# Reading an antibody interface on RelE

The target is the mRNA interferase RelE from Chlamydiota: MTKKYKIEFNKKCLKDLKKIPPVFRNQIQEKVGQLAGNPRLEGFKKLQGSKKIPLYRVRCGDYRIVYVVNDDVLLILILEIGHRSTIYRNF

The starting binder is an antibody Fv: VH: EVQLQQSGAELVKPGASVKISCKASGYTSTNYIMNWVKQSRGKSLEWIGYISGYSGRTNYNQRFKGKATLTVDKSSSTAYIQLNSLTSEDSAVYYCARQELSGDRLREYWGQGTSVTVSS VL: DIVMTQTTSSLSASLGDRVTISCRASQDVSEFLNWYQQKPDGTVKLLLYYTDKLQSGVPSRFSGSGSGTDYSLTISNLEPEDIATYYCQQLWDLPLTFGGGTKLEIK

A model of the two together, with the target as the first chain:
Amino acid sequence: MTKKYKIEFNKKCLKDLKKIPPVFRNQIQEKVGQLAGNPRLEGFKKLQGSKKIPLYRVRCGDYRIVYVVNDDVLLILILEIGHRSTIYRNF
Amino acid sequence: EVQLQQSGAELVKPGASVKISCKASGYTSTNYIMNWVKQSRGKSLEWIGYISGYSGRTNYNQRFKGKATLTVDKSSSTAYIQLNSLTSEDSAVYYCARQELSGDRLREYWGQGTSVTVSS
Amino acid sequence: DIVMTQTTSSLSASLGDRVTISCRASQDVSEFLNWYQQKPDGTVKLLLYYTDKLQSGVPSRFSGSGSGTDYSLTISNLEPEDIATYYCQQLWDLPLTFGGGTKLEIK
Repeated sequence: MTKKYKIEFNKKCLKDLKKIPPVFRNQIQEKVGQLAGNPRLEGFKKLQGSKKIPLYRVRCGDYRIVYVVNDDVLLILILEIGHRSTIYRNF
Repeated sequence: EVQLQQSGAELVKPGASVKISCKASGYTSTNYIMNWVKQSRGKSLEWIGYISGYSGRTNYNQRFKGKATLTVDKSSSTAYIQLNSLTSEDSAVYYCARQELSGDRLREYWGQGTSVTVSS
Repeated sequence: DIVMTQTTSSLSASLGDRVTISCRASQDVSEFLNWYQQKPDGTVKLLLYYTDKLQSGVPSRFSGSGSGTDYSLTISNLEPEDIATYYCQQLWDLPLTFGGGTKLEIK
């Protein structure tokens, strides 16, 4: 809790957010804000099969937030936000 | 299980302000939104707005901007609505409704309602 | 604003009956629609979210269906505790809006 990570979004991810109803987009943004204080929130999952940089996932209802963490420079890059039935198709 | 307890009924004069509390007990999380809903006698439910538990960010129904102010106190798990410049049209029951997105579920809990009566 | 219309304001049925309550949106709400029960004492609870998903603790005799602009709540095998007013709510866009309600009475 002593570290604060910078949050950055993939450009595609920002476009995908606009397709989500405002009320759920708001709760997703709240969860992303919490990641800045703890990139490994309760219920996170390290995605299996990543060969390059470890991918992480947290849940927000039916939505999933996929991100990478660089602990050396305190950076979180949000790669994808989407419905659990459609997310992971690009990974 | 989350339970919401609202403050008691209010009888007030026109032009006054009132502040209603909504205290959450049980398991509490900052990853929620607190909605506020108005119901005039014999009428449907009307959404006033919500406030985010973590950031305190608000979204208001345009019809209630200037009328209602939403706040949260994270340390006491209590949300508030303040209603200003009251008129008889503000007489209603006011509900808080807490929406949580936890794991892969949506859970929603409602307070018991607070009656506000504005009389001259 | 998305207008939610419940054309039936009051409905009377017998114990054990199956009833359907309709809700129509003024535009496509993509199944982002909830159903609420308000008991005569004013108590409100969520029954269904996202059209057909049951809130925890809600009996399976409650079910939901619909898409686009047309949605319904079905209550099978009516019980005395089902005396209530039922509201739909869209969550597609802000402001969030409710239907006018359907009051269910048991003969």

Binder residues are marked HC (heavy chain) or LC (light chain), and unmarked residues belong to RelE. Numbering is sequential along each chain.

The site comprises P21, a helical surface from P22 to Q34, and a strand-and-loop patch including R59 to R64 and R84. Initially, the LC covers the nonpolar stretch from P21 to F24, CDR-H2 lies along the helical surface, and CDR-H3 reaches G61 and R84. All structures and binding effects here are a prediction model's presumably reasonable guesses, not measurements.

## CDR-H2 and the surrounding loops

HC S52A, HC Y54R and HC N59Q give a far poorer predicted binder than the starting design, our first incumbent. HC S52 hydrogen-bonds to N26, HC Y54 rests against G33 and Q34, and HC N59 has no consistent partner. Alanine removes a hydroxyl and arginine adds charge, but the model cannot place this variant reliably, so its new contacts are unknown.

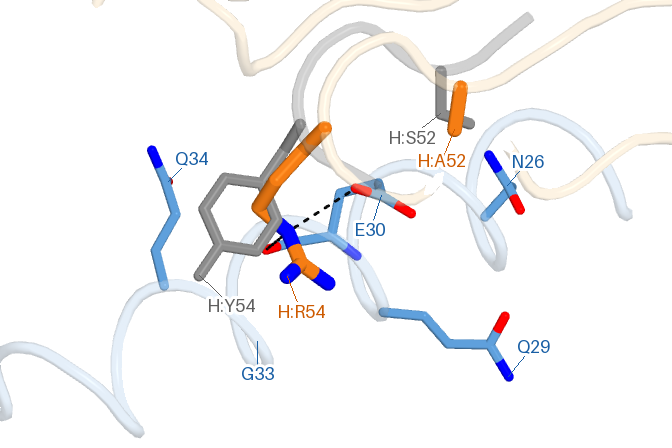
HC Y54R and HC S52A near N26, E30 and Q34, with old side chains gray, new ones orange and target residues blue. In every panel, a dashed line is a polar contact in that particular model; the text counts only contacts that most of the models share.

With HC Y54D, HC Q99E and HC L101I, modelled binding becomes much less likely. In the incumbent, HC L101 fits against Q27, C60 and G61, while HC Q99 grazes V23, F24 and Q27. No dependable pose emerges, perhaps because the new carboxylates would lie near acidic E30 and nonpolar F24.

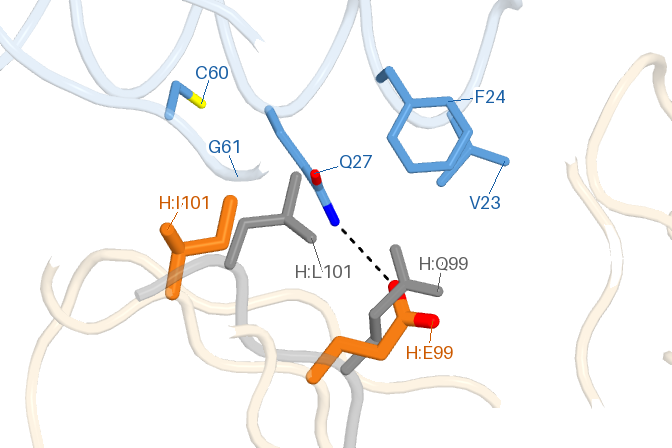
HC L101I and HC Q99E beside F24, Q27, C60 and G61.

Combining HC Y54H, HC L101T and LC L94N also yields a much poorer predicted binder. Both leucines, including LC L94 on P22, give way to smaller polar residues. Lost nonpolar packing could explain the uncertain placement.

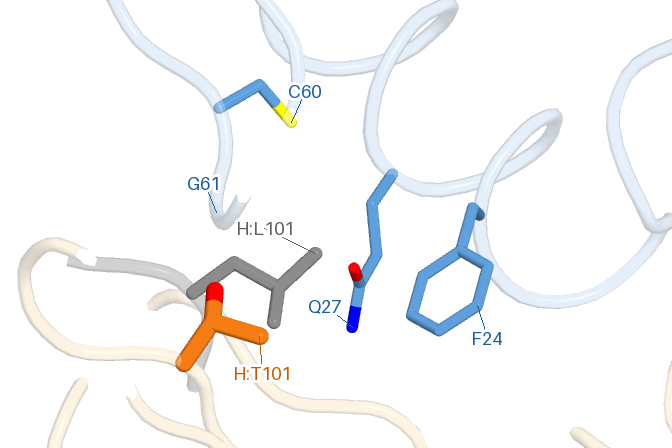
HC L101T beside F24, Q27, C60 and G61.

The variant carrying HC N31T, HC N59G and LC D93A is far less likely to bind, by the model. HC N31 only brushes the helical surface, LC D93 skims P22, and HC N59 lacks a steady contact. These faint interactions do not explain the loss.

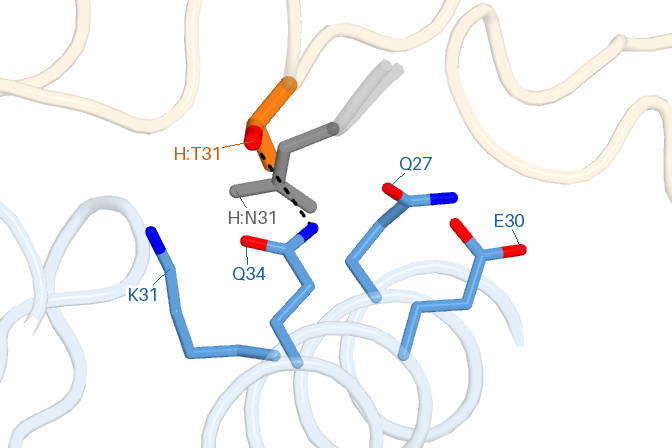
HC N31T near Q27, E30, K31 and Q34.

HC Y54A, HC G103W and LC W92V sharply lower the predicted chance of binding. The incumbent's HC G103 forms a backbone-to-backbone hydrogen bond with G61, and LC W92 covers P21. Tryptophan may crowd the former site while valine leaves the latter exposed, though no reliable pose confirms this.

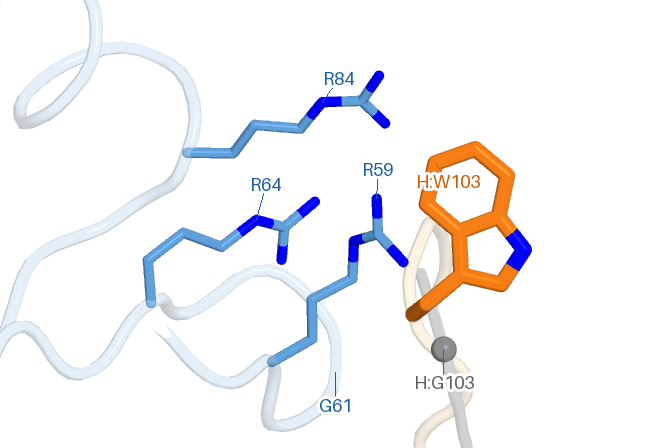
HC G103W near R59, G61, R64 and R84.

Next, HC Y54R, HC R57N and LC D93V produce a far poorer predicted binder. HC R57 hydrogen-bonds to N26 and forms a salt bridge with E30, which neutral asparagine cannot reproduce. With simultaneous replacements and an unresolved pose, the cause remains open.

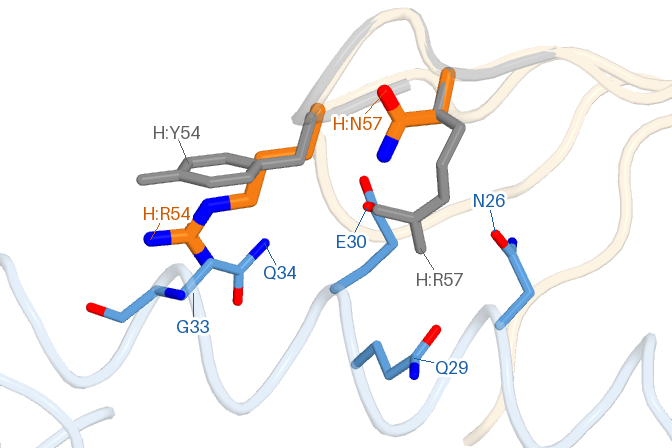
HC Y54R and HC R57N, overlaid on the incumbent's pose, near N26, E30 and Q34.

Pairing HC G53S with HC Y54F makes binding much less likely in the model. Phenylalanine retains the ring that meets G33 and Q34, and HC G53 has no steady partner, so the contacts offer little explanation. Serine might disfavor a loop shape that glycine permits.

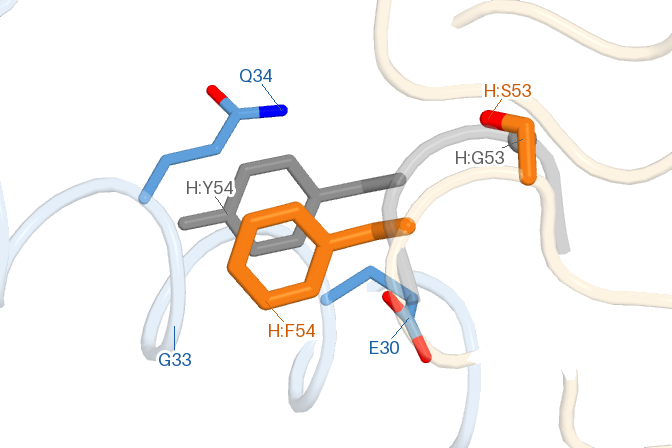
HC Y54F and HC G53S beside E30, G33 and Q34.

## CDR-H3 and the light-chain surface

HC T30V, HC G103I and LC L91I leave a much poorer predicted binder. Valine lacks the hydroxyl of HC T30, which hydrogen-bonds to Q34. Isoleucine branches close to the backbone and might disturb either the HC G103 bond to G61 or the fit of LC L91 against V23 and F24.

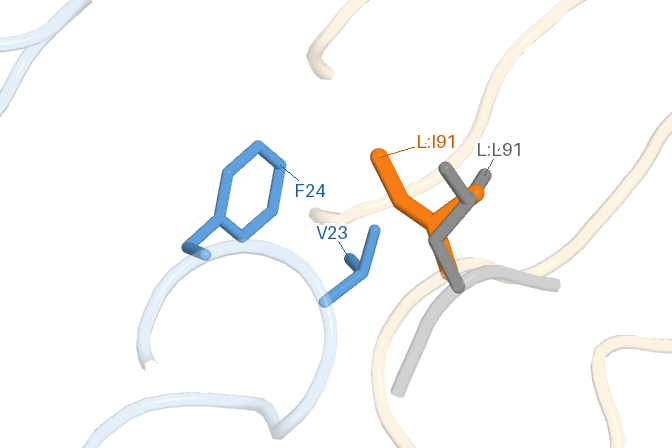
LC L91I beside V23 and F24.

After HC R105T, LC F32Y and LC D93N, the Fv is about as likely to bind as before, by the model, and the incumbent stays. LC Y32 preserves packing against P21 and F24 and adds a hydrogen bond to Y63. HC T105 loses a glancing contact with G61, and LC N93 still skims P22. An extra hydrogen bond need not improve a design.

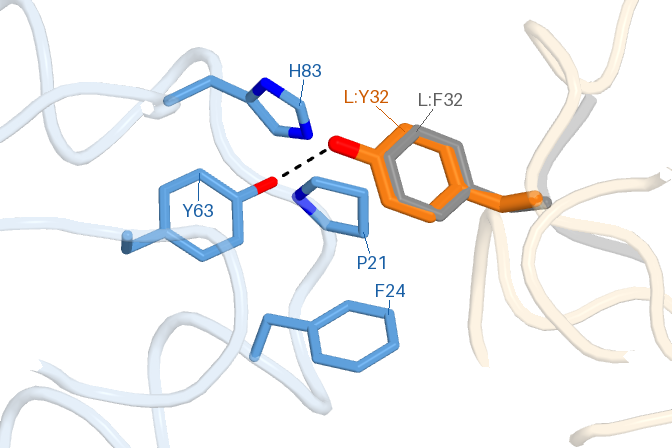
LC F32Y among P21, F24, Y63 and H83.

HC Y54S, HC L101R and HC D104E make predicted binding far less likely. Arginine puts charge where leucine meets Q27, C60 and G61, near RelE's own arginines. Glutamate keeps the charge that pairs HC D104 with R84 but lengthens its reach. Either could contribute, since the new arrangement is unresolved.

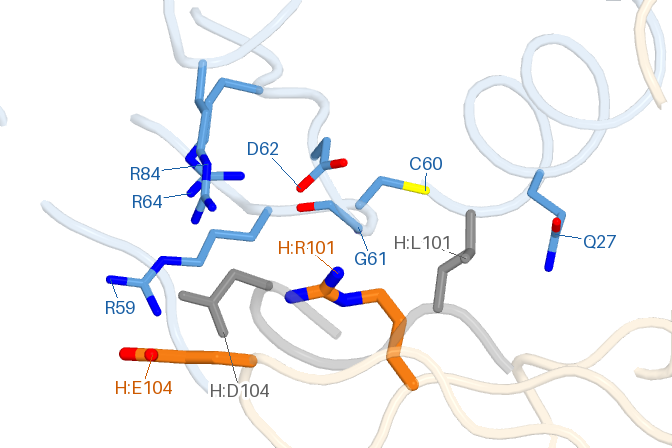
HC L101R and HC D104E, overlaid on the incumbent's pose, near Q27, C60, G61 and R84.

Introducing HC S52R, HC E100T and HC D104S gives a far poorer predicted binder. Serine cannot maintain the R84 salt bridge, and arginine may be too bulky beside N26 and E30. HC E100 only grazes Q27, but losing its charge could also matter against this basic target.

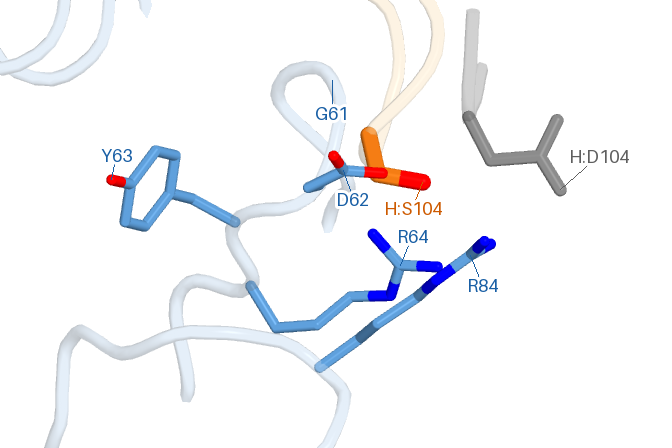
HC D104S, overlaid on the incumbent's pose, near G61, R64 and R84.

## The helical face and its flanks

With HC Y54F, HC R57K and HC G103N, the variant is a better predicted binder and becomes the incumbent. HC F54 still meets G33 and Q34 and gains a backbone hydrogen bond to E30. HC K57 gives up the E30 salt bridge and merely brushes N26, while HC N103 trades the G61 bond for packing against R59.

These exchanges do not clearly explain the gain, but they show that neither the bridge nor the G61 bond is indispensable. Tolerance of HC F54 here also casts suspicion on HC G53S in the earlier pair.

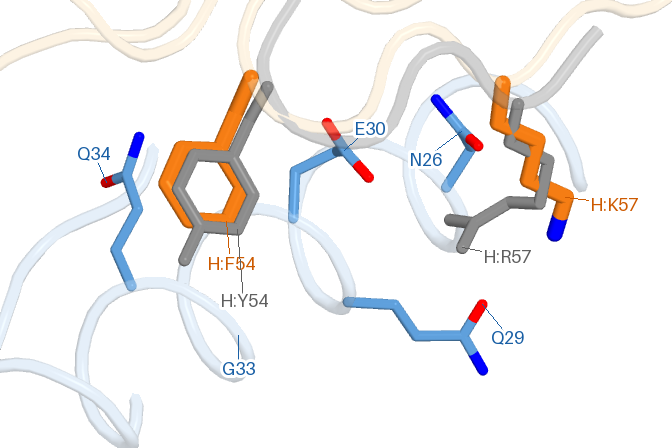
HC Y54F and HC R57K beside N26, E30, G33 and Q34.

Against this incumbent, HC F54K, LC F32W and LC W92Y make modelled binding much less likely. The LC rings around P21 and F24 stay aromatic but change size, which may spoil their fit. Lysine also brings charge toward G33 and Q34, and no trustworthy pose separates these effects.

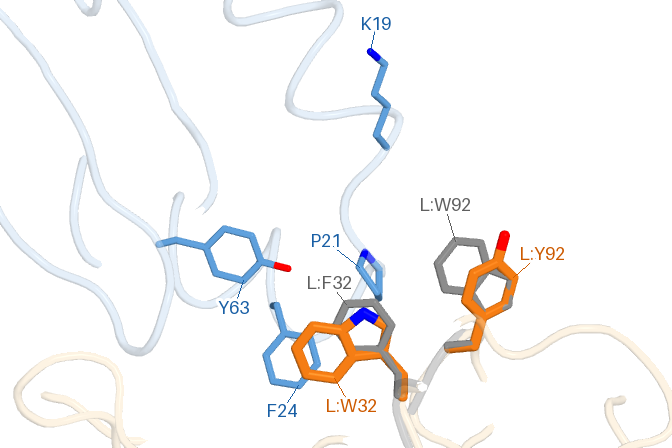
LC F32W and LC W92Y, overlaid on the incumbent's pose, near K19, P21, F24 and Y63.

HC N31P, HC S52G and HC N103G raise the predicted likelihood of binding, and all carry forward. HC P31 settles against E30, K31 and Q34, which asparagine only brushed. HC G52 surrenders its N26 hydrogen bond, while the restored HC G103 regains its backbone bond with G61.

Nearby, HC S29 gains a backbone hydrogen bond to Q34, and HC Y50 gains hydrogen bonds to N26 and the V23 backbone, although HC F54 loses its Q34 packing. Together, the replacements may let the loops seat more closely.

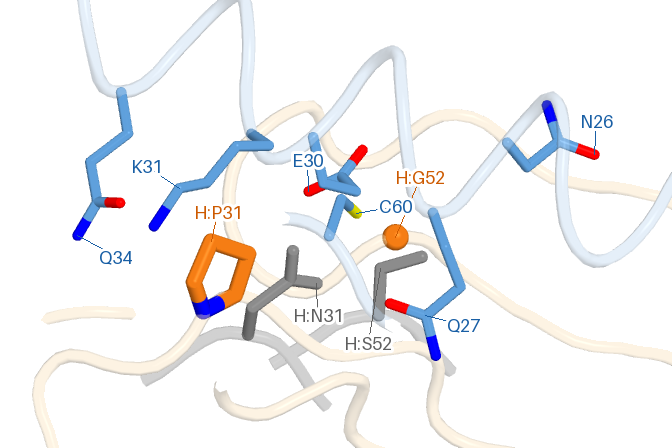
HC N31P and HC S52G beside N26, E30, K31 and Q34.

The variant with HC Y50K and HC G53L is a far poorer predicted binder. HC Y50 supplies both packing and hydrogen bonds at V23 and N26, a combination lysine probably cannot match. Leucine may also distort the backbone at HC G53, which bonds to E30 in the incumbent.

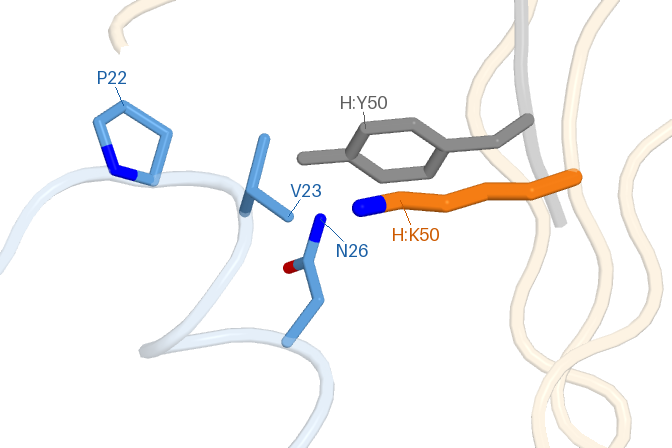
HC Y50K near P22, V23 and N26.

For HC K57Q, HC G103I and LC F32M, the model finds binding much less likely. HC K57 only grazes Q29, so likelier causes are branching beside G61 or loss of the flat ring against P21 and F24. Both variants containing HC I103 fare badly, though neither isolates it.

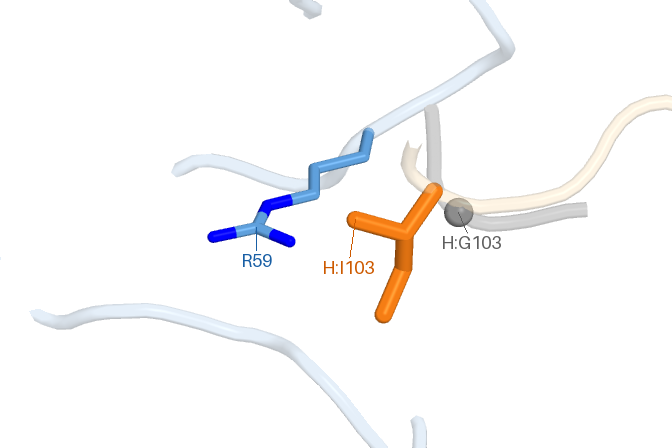
HC G103I, overlaid on the incumbent's pose, near R59.

HC F54G with LC K53R gives a better predicted binder, which takes over as incumbent. HC G54 keeps the backbone bond to E30 but loses the G33 packing, and HC G53 loses its own E30 bond. LC R53, like lysine, pairs with D62 while lying near the like-charged R84. The contacts do not account for the gain, but a ring at HC position 54 is evidently dispensable here.

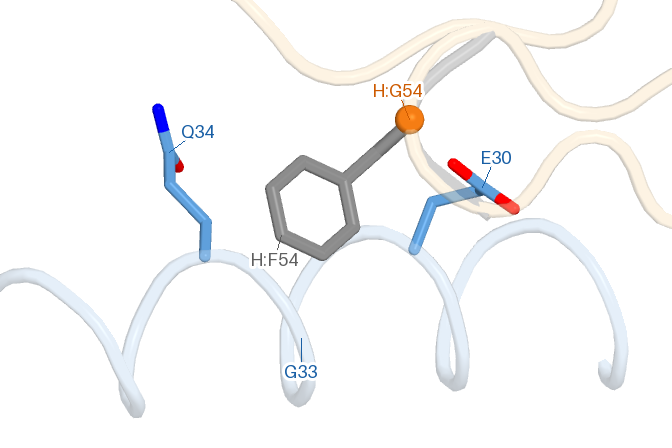
HC F54G beside E30, G33 and Q34.

HC S55R and LC L91A leave the Fv far less likely to bind, by the model. HC S55 holds E30 through backbone and side-chain hydrogen bonds, and arginine may not fit there despite its complementary charge. Alanine would remove much of the packing against V23 and F24. The variant has no reliable pose in which to check either idea.

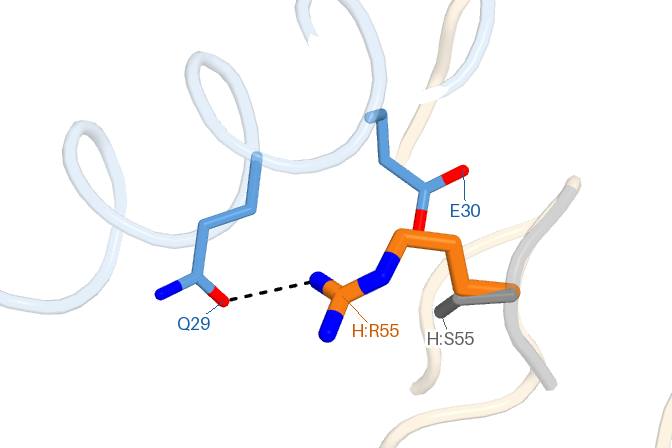
HC S55R near Q29 and E30.

## The whole interface

The best design carries HC N31P, HC S52G, HC Y54G, HC R57K and LC K53R, and is a far better predicted binder than the start: VH: EVQLQQSGAELVKPGASVKISCKASGYTSTPYIMNWVKQSRGKSLEWIGYIGGGSGKTNYNQRFKGKATLTVDKSSSTAYIQLNSLTSEDSAVYYCARQELSGDRLREYWGQGTSVTVSS VL: DIVMTQTTSSLSASLGDRVTISCRASQDVSEFLNWYQQKPDGTVKLLLYYTDRLQSGVPSRFSGSGSGTDYSLTISNLEPEDIATYYCQQLWDLPLTFGGGTKLEIK

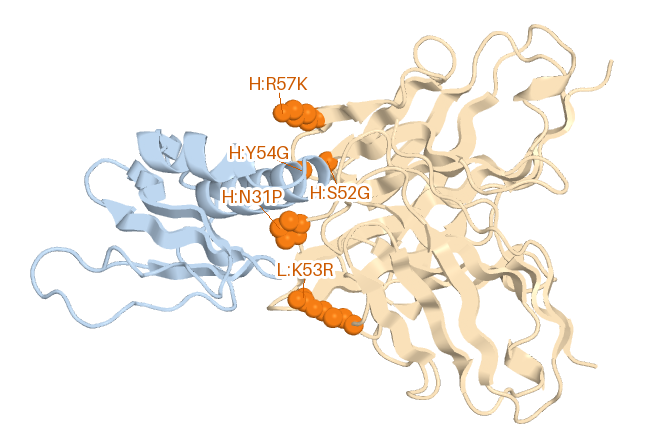
The final complex, with RelE pale blue, the binder pale orange and side chains that differ from the start as orange spheres.

The predictions favor nonpolar cover from P21 to F24, supplied by LC F32, LC L91, LC W92, LC L94 and HC L106. Tyrosine also appears acceptable at LC position 32. Along the helical face, they favor HC P31 for packing, HC Y50 for its ring and hydroxyl, and small residues at HC positions 52 to 55, where the backbone and HC S55 engage E30. The amides HC N59 and HC Q99 hydrogen-bond to N26 and Q27, respectively.

At the strand-and-loop patch, the favored arrangement puts nonpolar HC L101 against C60 and G61, and HC G103 against the G61 backbone. Acidic HC D104 meets R59, R64 and R84, and basic LC R53 meets D62.

Because replacements always come in groups, these preferences are inferences. On that basis, the predictions argue against shrinking the contacting leucines or making them polar, crowding the small CDR-H2 positions, placing bulky nonpolar residues at HC position 103, and removing the charge of HC D104.